Scientist: The surface this nanobody covers, on a RidA family protein from a Spirochaetota bacterium, is an exposed strand and the loops around it.

The target sequence is: MPIKHYNFDNLPKGGPYSHLVEAHGFLFISGVIPIDITKNVVIHDDIAKATELVLNNIKLIIENAGSTMQNIVKITVYLKDMEYFQQMNEIYKKFFPSNPPSRTCIGVADLPAGAPIEIDAIAIR

The starting nanobody, numbered sequentially rather than by an antibody scheme, is: EVQLVESGGGLVQTGDSLRLSCAASGSSFVFLTNAWFRQAPGKQRELVARVEFFDNTEYADFAKVRFTISRDTAKQTVYLQMSSLRPEDTAVYYCAVPYSGETYWGQGTQVTVSS

Predicted starting complex, target first:
């Protein structure tokens, strides 16, 4: 089965990666940081807004590839500061109200563009 | 409300170096695009350098060799390092950011290069 690469002009991309790669019925979504392309900014201090923006952009990526958020099987959350964990969770649960995917959440030293959060995902077709 | 404050200008001699700073203030975000422009007396404002998200840069022809744009996201500050300054570099230097479809400008910092 061929490997398919998806890139979407209306979503931010600034490096040597695809928004999404499909292989063997799996969808691998590159890490998303809270870029608001309409305003031309990275959300920096508001973890609730940042989490919502990241998850909405993941939703757009998945839907543009023909799948849904319910088909996500794995989420990895990278937080600049683990103090964000509870506020991140309050937003996160709105996107996965039932049967949430498996998840890893870790604190990291730094993220691209000084972002407070980054999320990647693996989904099925 | 986007506020940009330039600093680092001054009077220098031909051949000197100078670093300009632009501090962006006042919110929960970092700008994806930052630019420096300059305006000499009697001339139109012209691009000097731009840095895009993920550090893609663009320079005007006169700046390609002598000037470097950079930024420090932690300090929300953009820099213009100018070297080998010449009298024709005399201008007011402005930092600029596009935000929500508009361009926001600082008040400018004067750079004067004497012979």
């Amino acid at each position: 089965m061929p490997i398919k690469h998806y890139n979407f002009d209306n979503l931010p991309k600034g490096g040597p990666y695809s928004h999404l790669v499909e292989a063997h019925g799996f969808l691998f979504i590159s890490g998303v940081i809270p870029i608001d392309i309409t305003k031309n900014v990275v959300i920096h201090d508001d973890i609730a807004k940042a989490t919502e923006l990241v998850l909405n952009n993941i939703k757009l990526i998945i839907e543009n590839a023909g799948s849904t958020m319910q088909n996500i099987v794995k989420i990895t959350v990278y937080l600049k500061d683990m103090e964000y964990f509870q506020q991140m969770n309050e937003i996160y649960k709105k996107f996965f109200p039932s049967n949430p995917p498996s998840r890893t959440c870790i604190g990291v030293a730094d993220l691209p563009a000084g972002a407070p959060i980054e999320i990647d995902a693996i989904a099925i077709r | 409300e986007v506020q940009l404050v330039e600093s680092g200008g001054g009077l220098v001699q031909t051949g000197d170096s100078l670093r300009l700073s632009c501090a962006a203030s006042g919110s929960s975000f970092v700008f994806l695009t930052n630019a420096w422009f300059r305006q000499a007396p009697g001339k139109q404002r012209e691009l000097v350098a731009r840095v895009e998200f993920f550090d893609n840069t663009e320079y005007a022809d006169f700046a390609k060799v002598r000037f470097t744009i950079s930024r420090d996201t932690a300090k929300q500050t953009v820099y213009l390092q100018m070297s080998s300054l010449r009298p024709e570099d005399t201008a007011v230097y402005y930092c600029a950011v596009p935000y929500s479809g508009e361009t926001y400008w600082g008040q400018g910092t004067q750079v004067t290069v004497s012979s």

How do they meet?

Colleague: The binder's CDR1 runs along the target's V41–I43 strand, pairing backbones with N40, V42, H44 and D45. CDR2 rests against target G14, and CDR3 against K39 and V41. All structures and effects on binding here are computed, with nothing measured experimentally.

Scientist: What do S28D, Y99L and S100N do together?

Colleague: Predicted affinity decreases sharply, and the binder cannot be placed reliably. Originally, S28 in CDR1 lies against target D45, while in CDR3, Y99 covers K39 and V41 and S100 bonds to K39's backbone. Aspartate might repel D45, but the three effects cannot be separated.

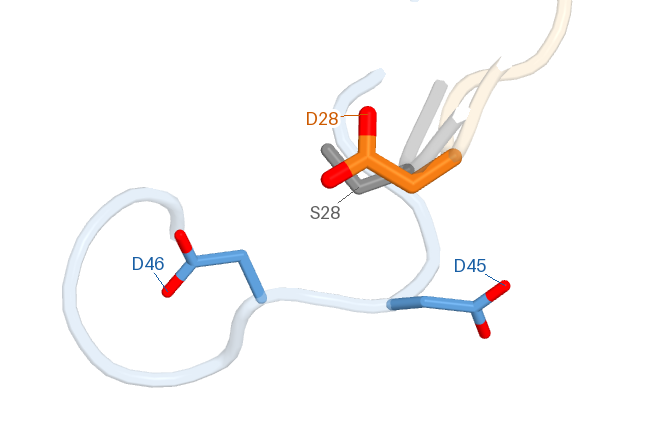
S28D near target D45 and D46, with the old side chain gray, the new one orange and target residues blue. Dashes in these pictures mark polar contacts in a single prediction; the text follows the consensus of the predictions, so the two can differ.

Scientist: How about F29W, T33Q and F53Q?

Colleague: They underperform in silico, with no dependable pose. In the reference, our best design so far, F29 touches target V41, T33 hydrogen-bonds to N40, and CDR2's F53 meets G14. Any of these contacts could be disturbed.

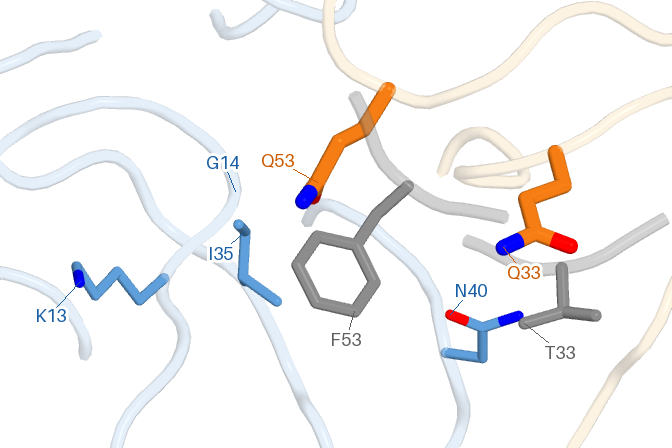
F53Q and T33Q with target K13, G14, I35 and N40.

Scientist: And F29T alone?

Colleague: It is predicted to be deleterious, and the pose is uncertain. Threonine probably cannot replace the broad nonpolar face that phenylalanine offers target V41.

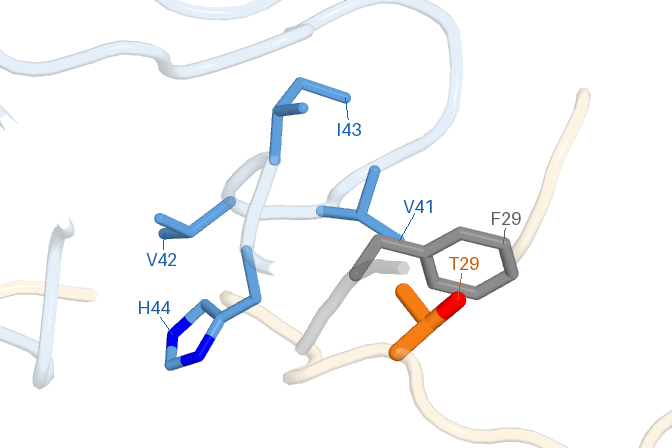
F29T beside target V41 through H44.

Scientist: What happens with Y99W?

Colleague: It comes out far behind in the prediction, without a trustworthy placement. Tyrosine's ring lies against target K39 and V41. Tryptophan is also aromatic, but its larger double ring may not fit there.

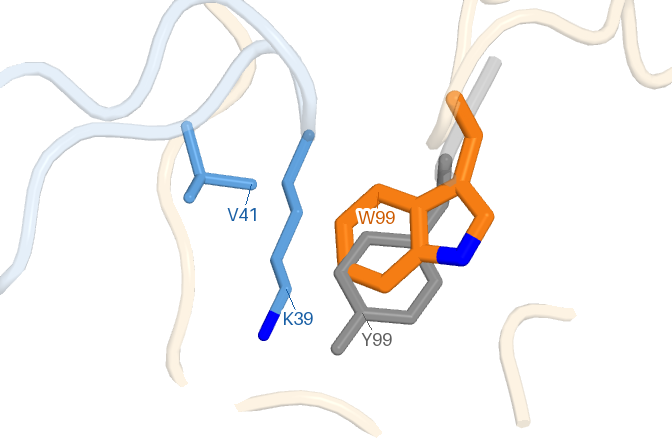
Y99W with target K39 and V41.

Scientist: What about F54L and N56S in CDR2?

Colleague: Predicted affinity increases, and this becomes the reference. F54 meets only target G14, whereas L54 also reaches Y17 and P112, perhaps because a branched aliphatic chain nestles better among those rings. N56 has no consistent contact, and S56 just grazes G14. Elsewhere, binder F31 loses target V41, and P98 loses its backbone hydrogen bond to N40. Leucine is the likelier contributor, though neither mutation is tested alone.

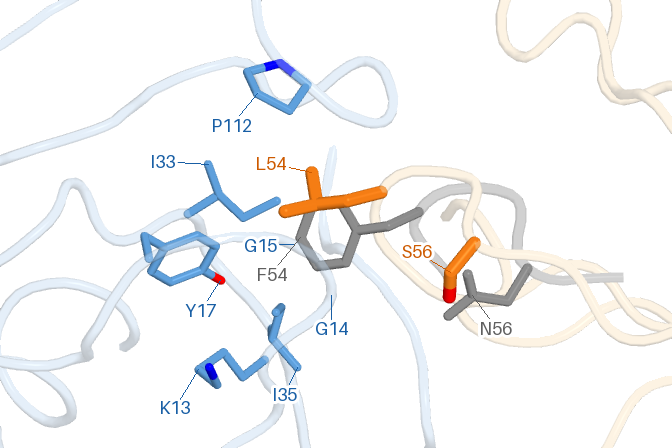
F54L and N56S near target G14, Y17 and P112.

Scientist: How does L32H fare in CDR1?

Colleague: It is predicted to be severely damaging, leaving the pose unresolved. L32 sits among target I35, N40 and V41 and pairs backbones with N40. A polar, flat imidazole seems a poor match for this largely hydrophobic niche.

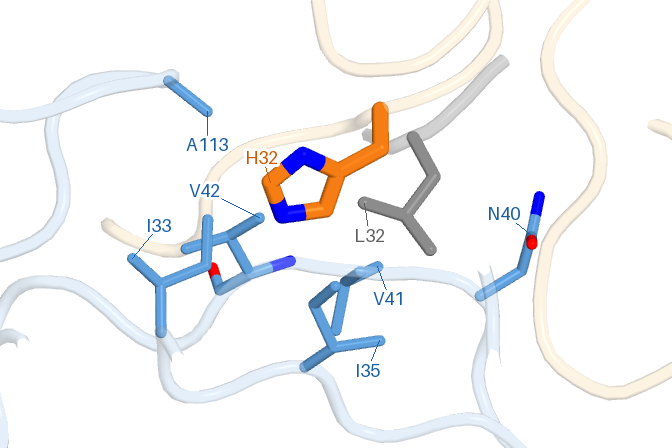
L32H overlaid on the earlier design's pose, near target I35, N40 and V41.

Scientist: And V30T, also in CDR1?

Colleague: It outperforms the reference in silico and replaces it. V30 bonds to target V42 backbone to backbone. T30 keeps that, hydrogen-bonds to H44 through both backbone and side chain, and touches A113 while bonding to its backbone. Binder F53 also gains contact with V42. Threonine is shaped much like valine, so its hydroxyl plausibly reaches polar partners without crowding them.

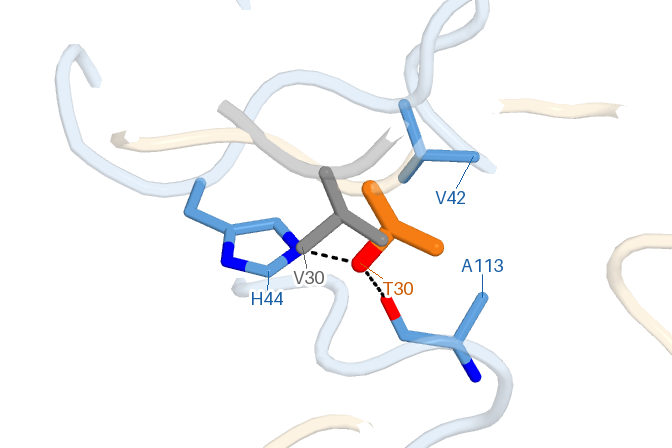
V30T with target V42, H44 and A113.

Scientist: What does F29Y do?

Colleague: Predicted affinity decreases. Tyrosine rests on target V41 as phenylalanine does, but neighboring T30 loses its backbone hydrogen bond to H44. The added hydroxyl may nudge the loop.

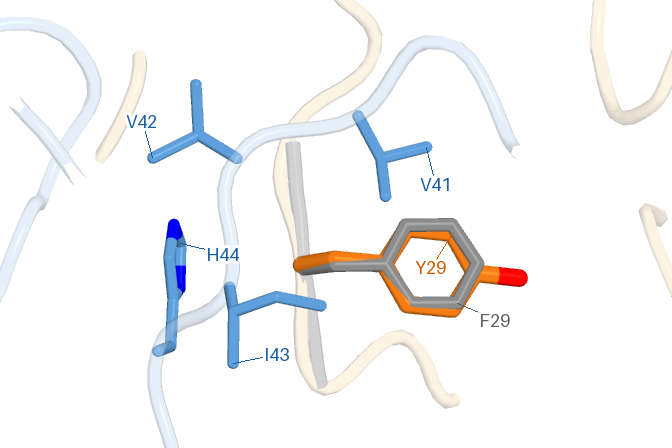
F29Y beside target V41 through H44.

Scientist: Suppose we combine F29S, E52S and Y99I?

Colleague: That is predicted to be strongly deleterious, and no reliable arrangement emerges. In the reference, F29 and Y99 both lean on target V41, and CDR2's E52 touches G14. Shrinking all three probably sacrifices contact surface, though no single mutation can be blamed.

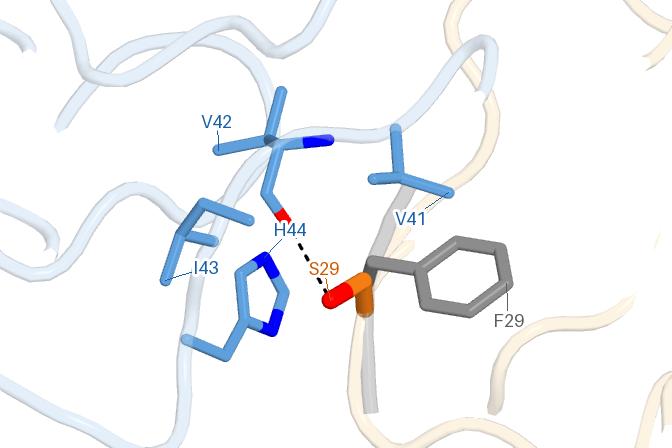
F29S beside target V41 through H44.

Scientist: What about S100A in CDR3?

Colleague: It is predicted to be neutral, so the reference stays. Alanine preserves serine's backbone hydrogen bond with target K39 and adds contact with that residue. The hydroxyl appears dispensable.

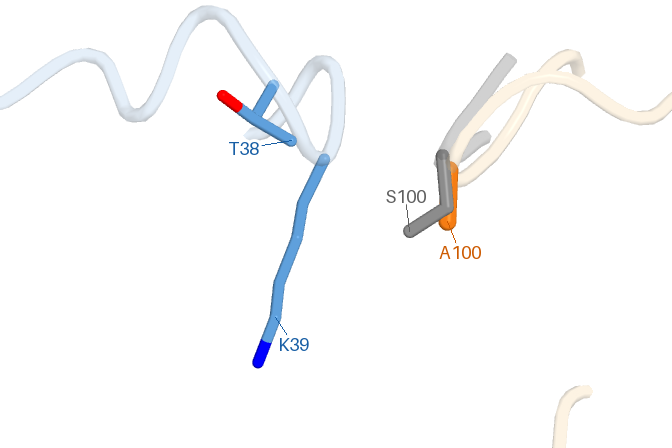
S100A with target T38 and K39.

Scientist: And S100A with F29V and E52T?

Colleague: They underperform badly in silico, and the binder's position is unclear. Since S100A alone is tolerated in the prediction, suspicion falls on replacing F29 against target V41, E52 against G14, or both.

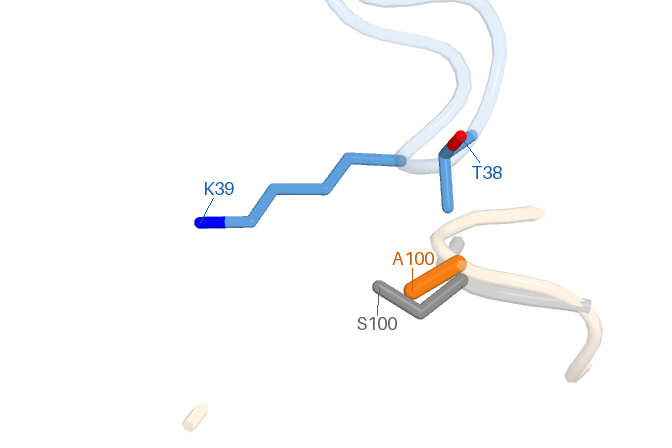
S100A overlaid on the earlier design's pose, near target T38 and K39.

Scientist: How do S28G, S56D and S100A fare?

Colleague: They are predicted to be advantageous, and all three enter the reference. The contacts don't explain why. G28 keeps serine's backbone bond to target H44, A100 keeps the one to K39, and D56, like S56, only brushes G14 and G15. Glycine might ease CDR1's conformation, but that is speculation.

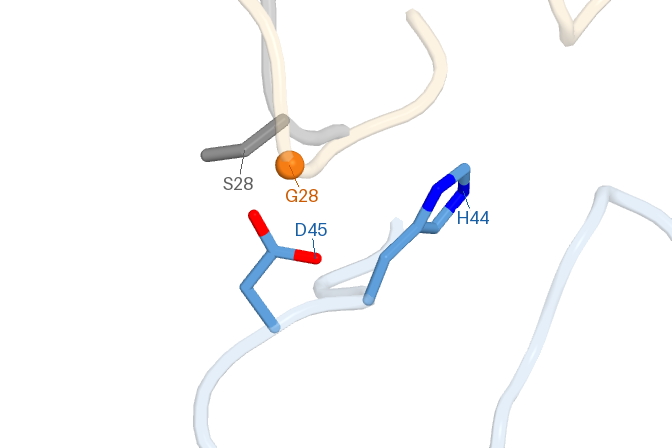
S28G with target H44 and D45.

Scientist: What does F29W do by itself?

Colleague: It comes out behind in the prediction. Tryptophan still lies against target V41, so the contacts reveal no cause. Together with the threonine and tyrosine results, this suggests that phenylalanine's particular size and nonpolar ring suit the site.

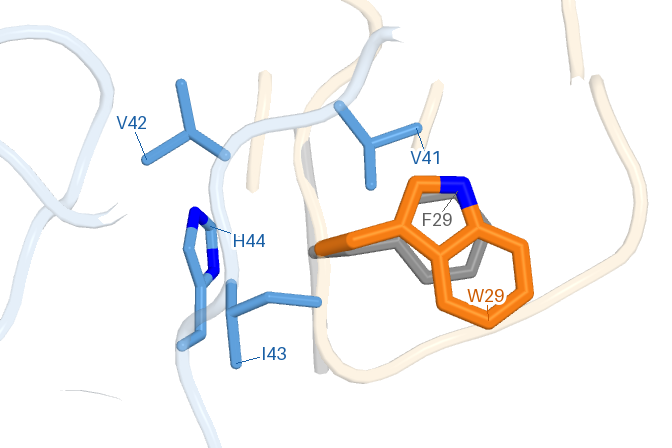
F29W beside target V41 through H44.

Scientist: And F29W with P98E?

Colleague: Predicted affinity decreases steeply, further than with F29W alone, and the pose becomes unreliable. That implicates P98E, at least in this pairing. P98 only skims target K39 and N40, so its rigid ring may matter more for shaping CDR3.

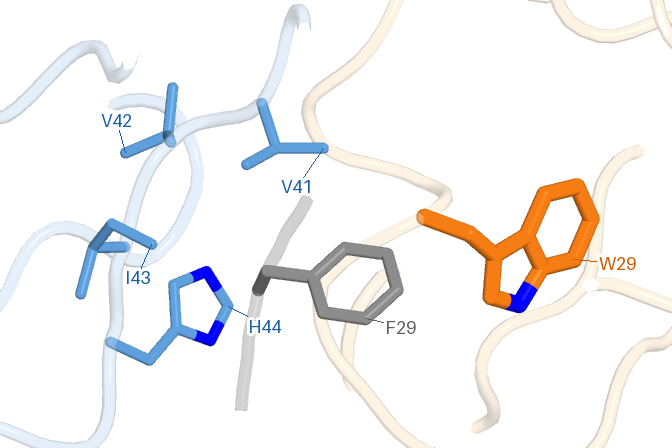
F29W overlaid on the earlier design's pose, near target V41 through H44.

Scientist: What about L32D and G101D?

Colleague: The pair is predicted to be highly damaging, with no credible pose. By now L32 contacts target P12 as well as I35, N40 and V41, while CDR3's G101 hardly reaches T38. Burying a charge in leucine's place is the likelier problem, but it isn't isolated.

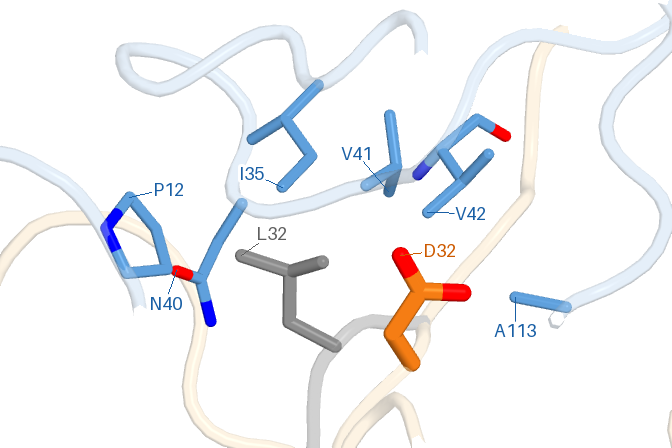
L32D overlaid on the earlier design's pose, near target P12, I35, N40 and V41.

Scientist: How about G28I, L32F and Y99R?

Colleague: They come out far behind in the prediction, and the placement is doubtful. Isoleucine could restrict the backbone that bonds to target H44, phenylalanine could crowd L32's niche, and arginine brings positive charge toward K39. Each explanation remains a guess.

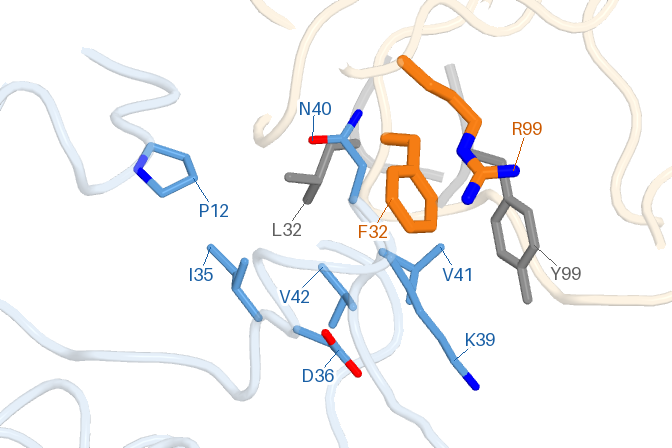
L32F and Y99R overlaid on the earlier design's pose, near target I35, K39, N40 and V41.

Scientist: And F29L, L32P and P98A?

Colleague: Predicted affinity decreases greatly, again without a settled pose. Proline lacks the amide hydrogen used in strand pairing, so it could break L32's backbone link to target N40. Losing F29's ring against V41 or P98's rigidity may also contribute.

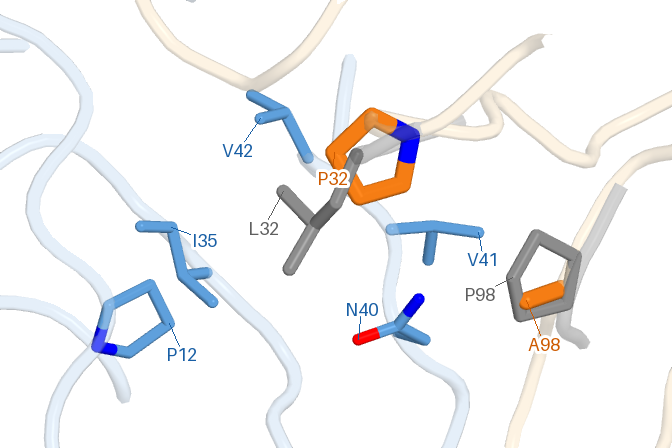
L32P and P98A overlaid on the earlier design's pose, near target P12, I35, N40 and V41.

Scientist: Which design is best overall?

Colleague: The one from the S28G, S56D and S100A round. Relative to the start it carries S28G, V30T, F54L, N56D and S100A. It comes out far ahead in the prediction, although its modelled interface is only moderately certain.

Its sequence is: EVQLVESGGGLVQTGDSLRLSCAASGSGFTFLTNAWFRQAPGKQRELVARVEFLDDTEYADFAKVRFTISRDTAKQTVYLQMSSLRPEDTAVYYCAVPYAGETYWGQGTQVTVSS

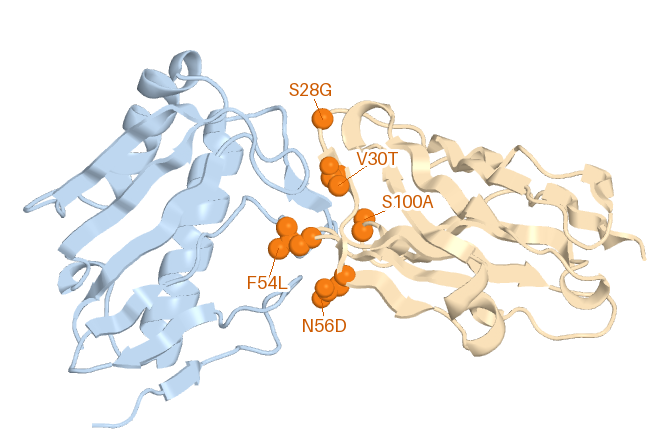
The final complex, with the target pale blue, the binder pale orange and side chains that differ from the start as orange spheres.

Scientist: So what does this target want from a binder?

Colleague: The predictions favor backbone pairing along its exposed strand and adjoining loops: binder positions 28, 30, 32 and 100 bond to target H44, V42, N40 and K39, respectively. Small side chains suit 28 and 100. At 30, they favor threonine, whose hydroxyl can reach H44 and A113.

Around target V41, they favor phenylalanine at 29, leucine at 32 and tyrosine at 99. In CDR2, F53 spreads across target P12, K13, G14, I33, I35 and A113, and L54 meets G14, Y17 and P112, though neither position is tested alone.

They argue against smaller or larger replacements at 29, histidine at 32 and tryptophan at 99. With less certainty, since the evidence comes from combined mutations, they also discourage charge, proline or extra bulk at 32, other substitutions at 99, and replacing P98.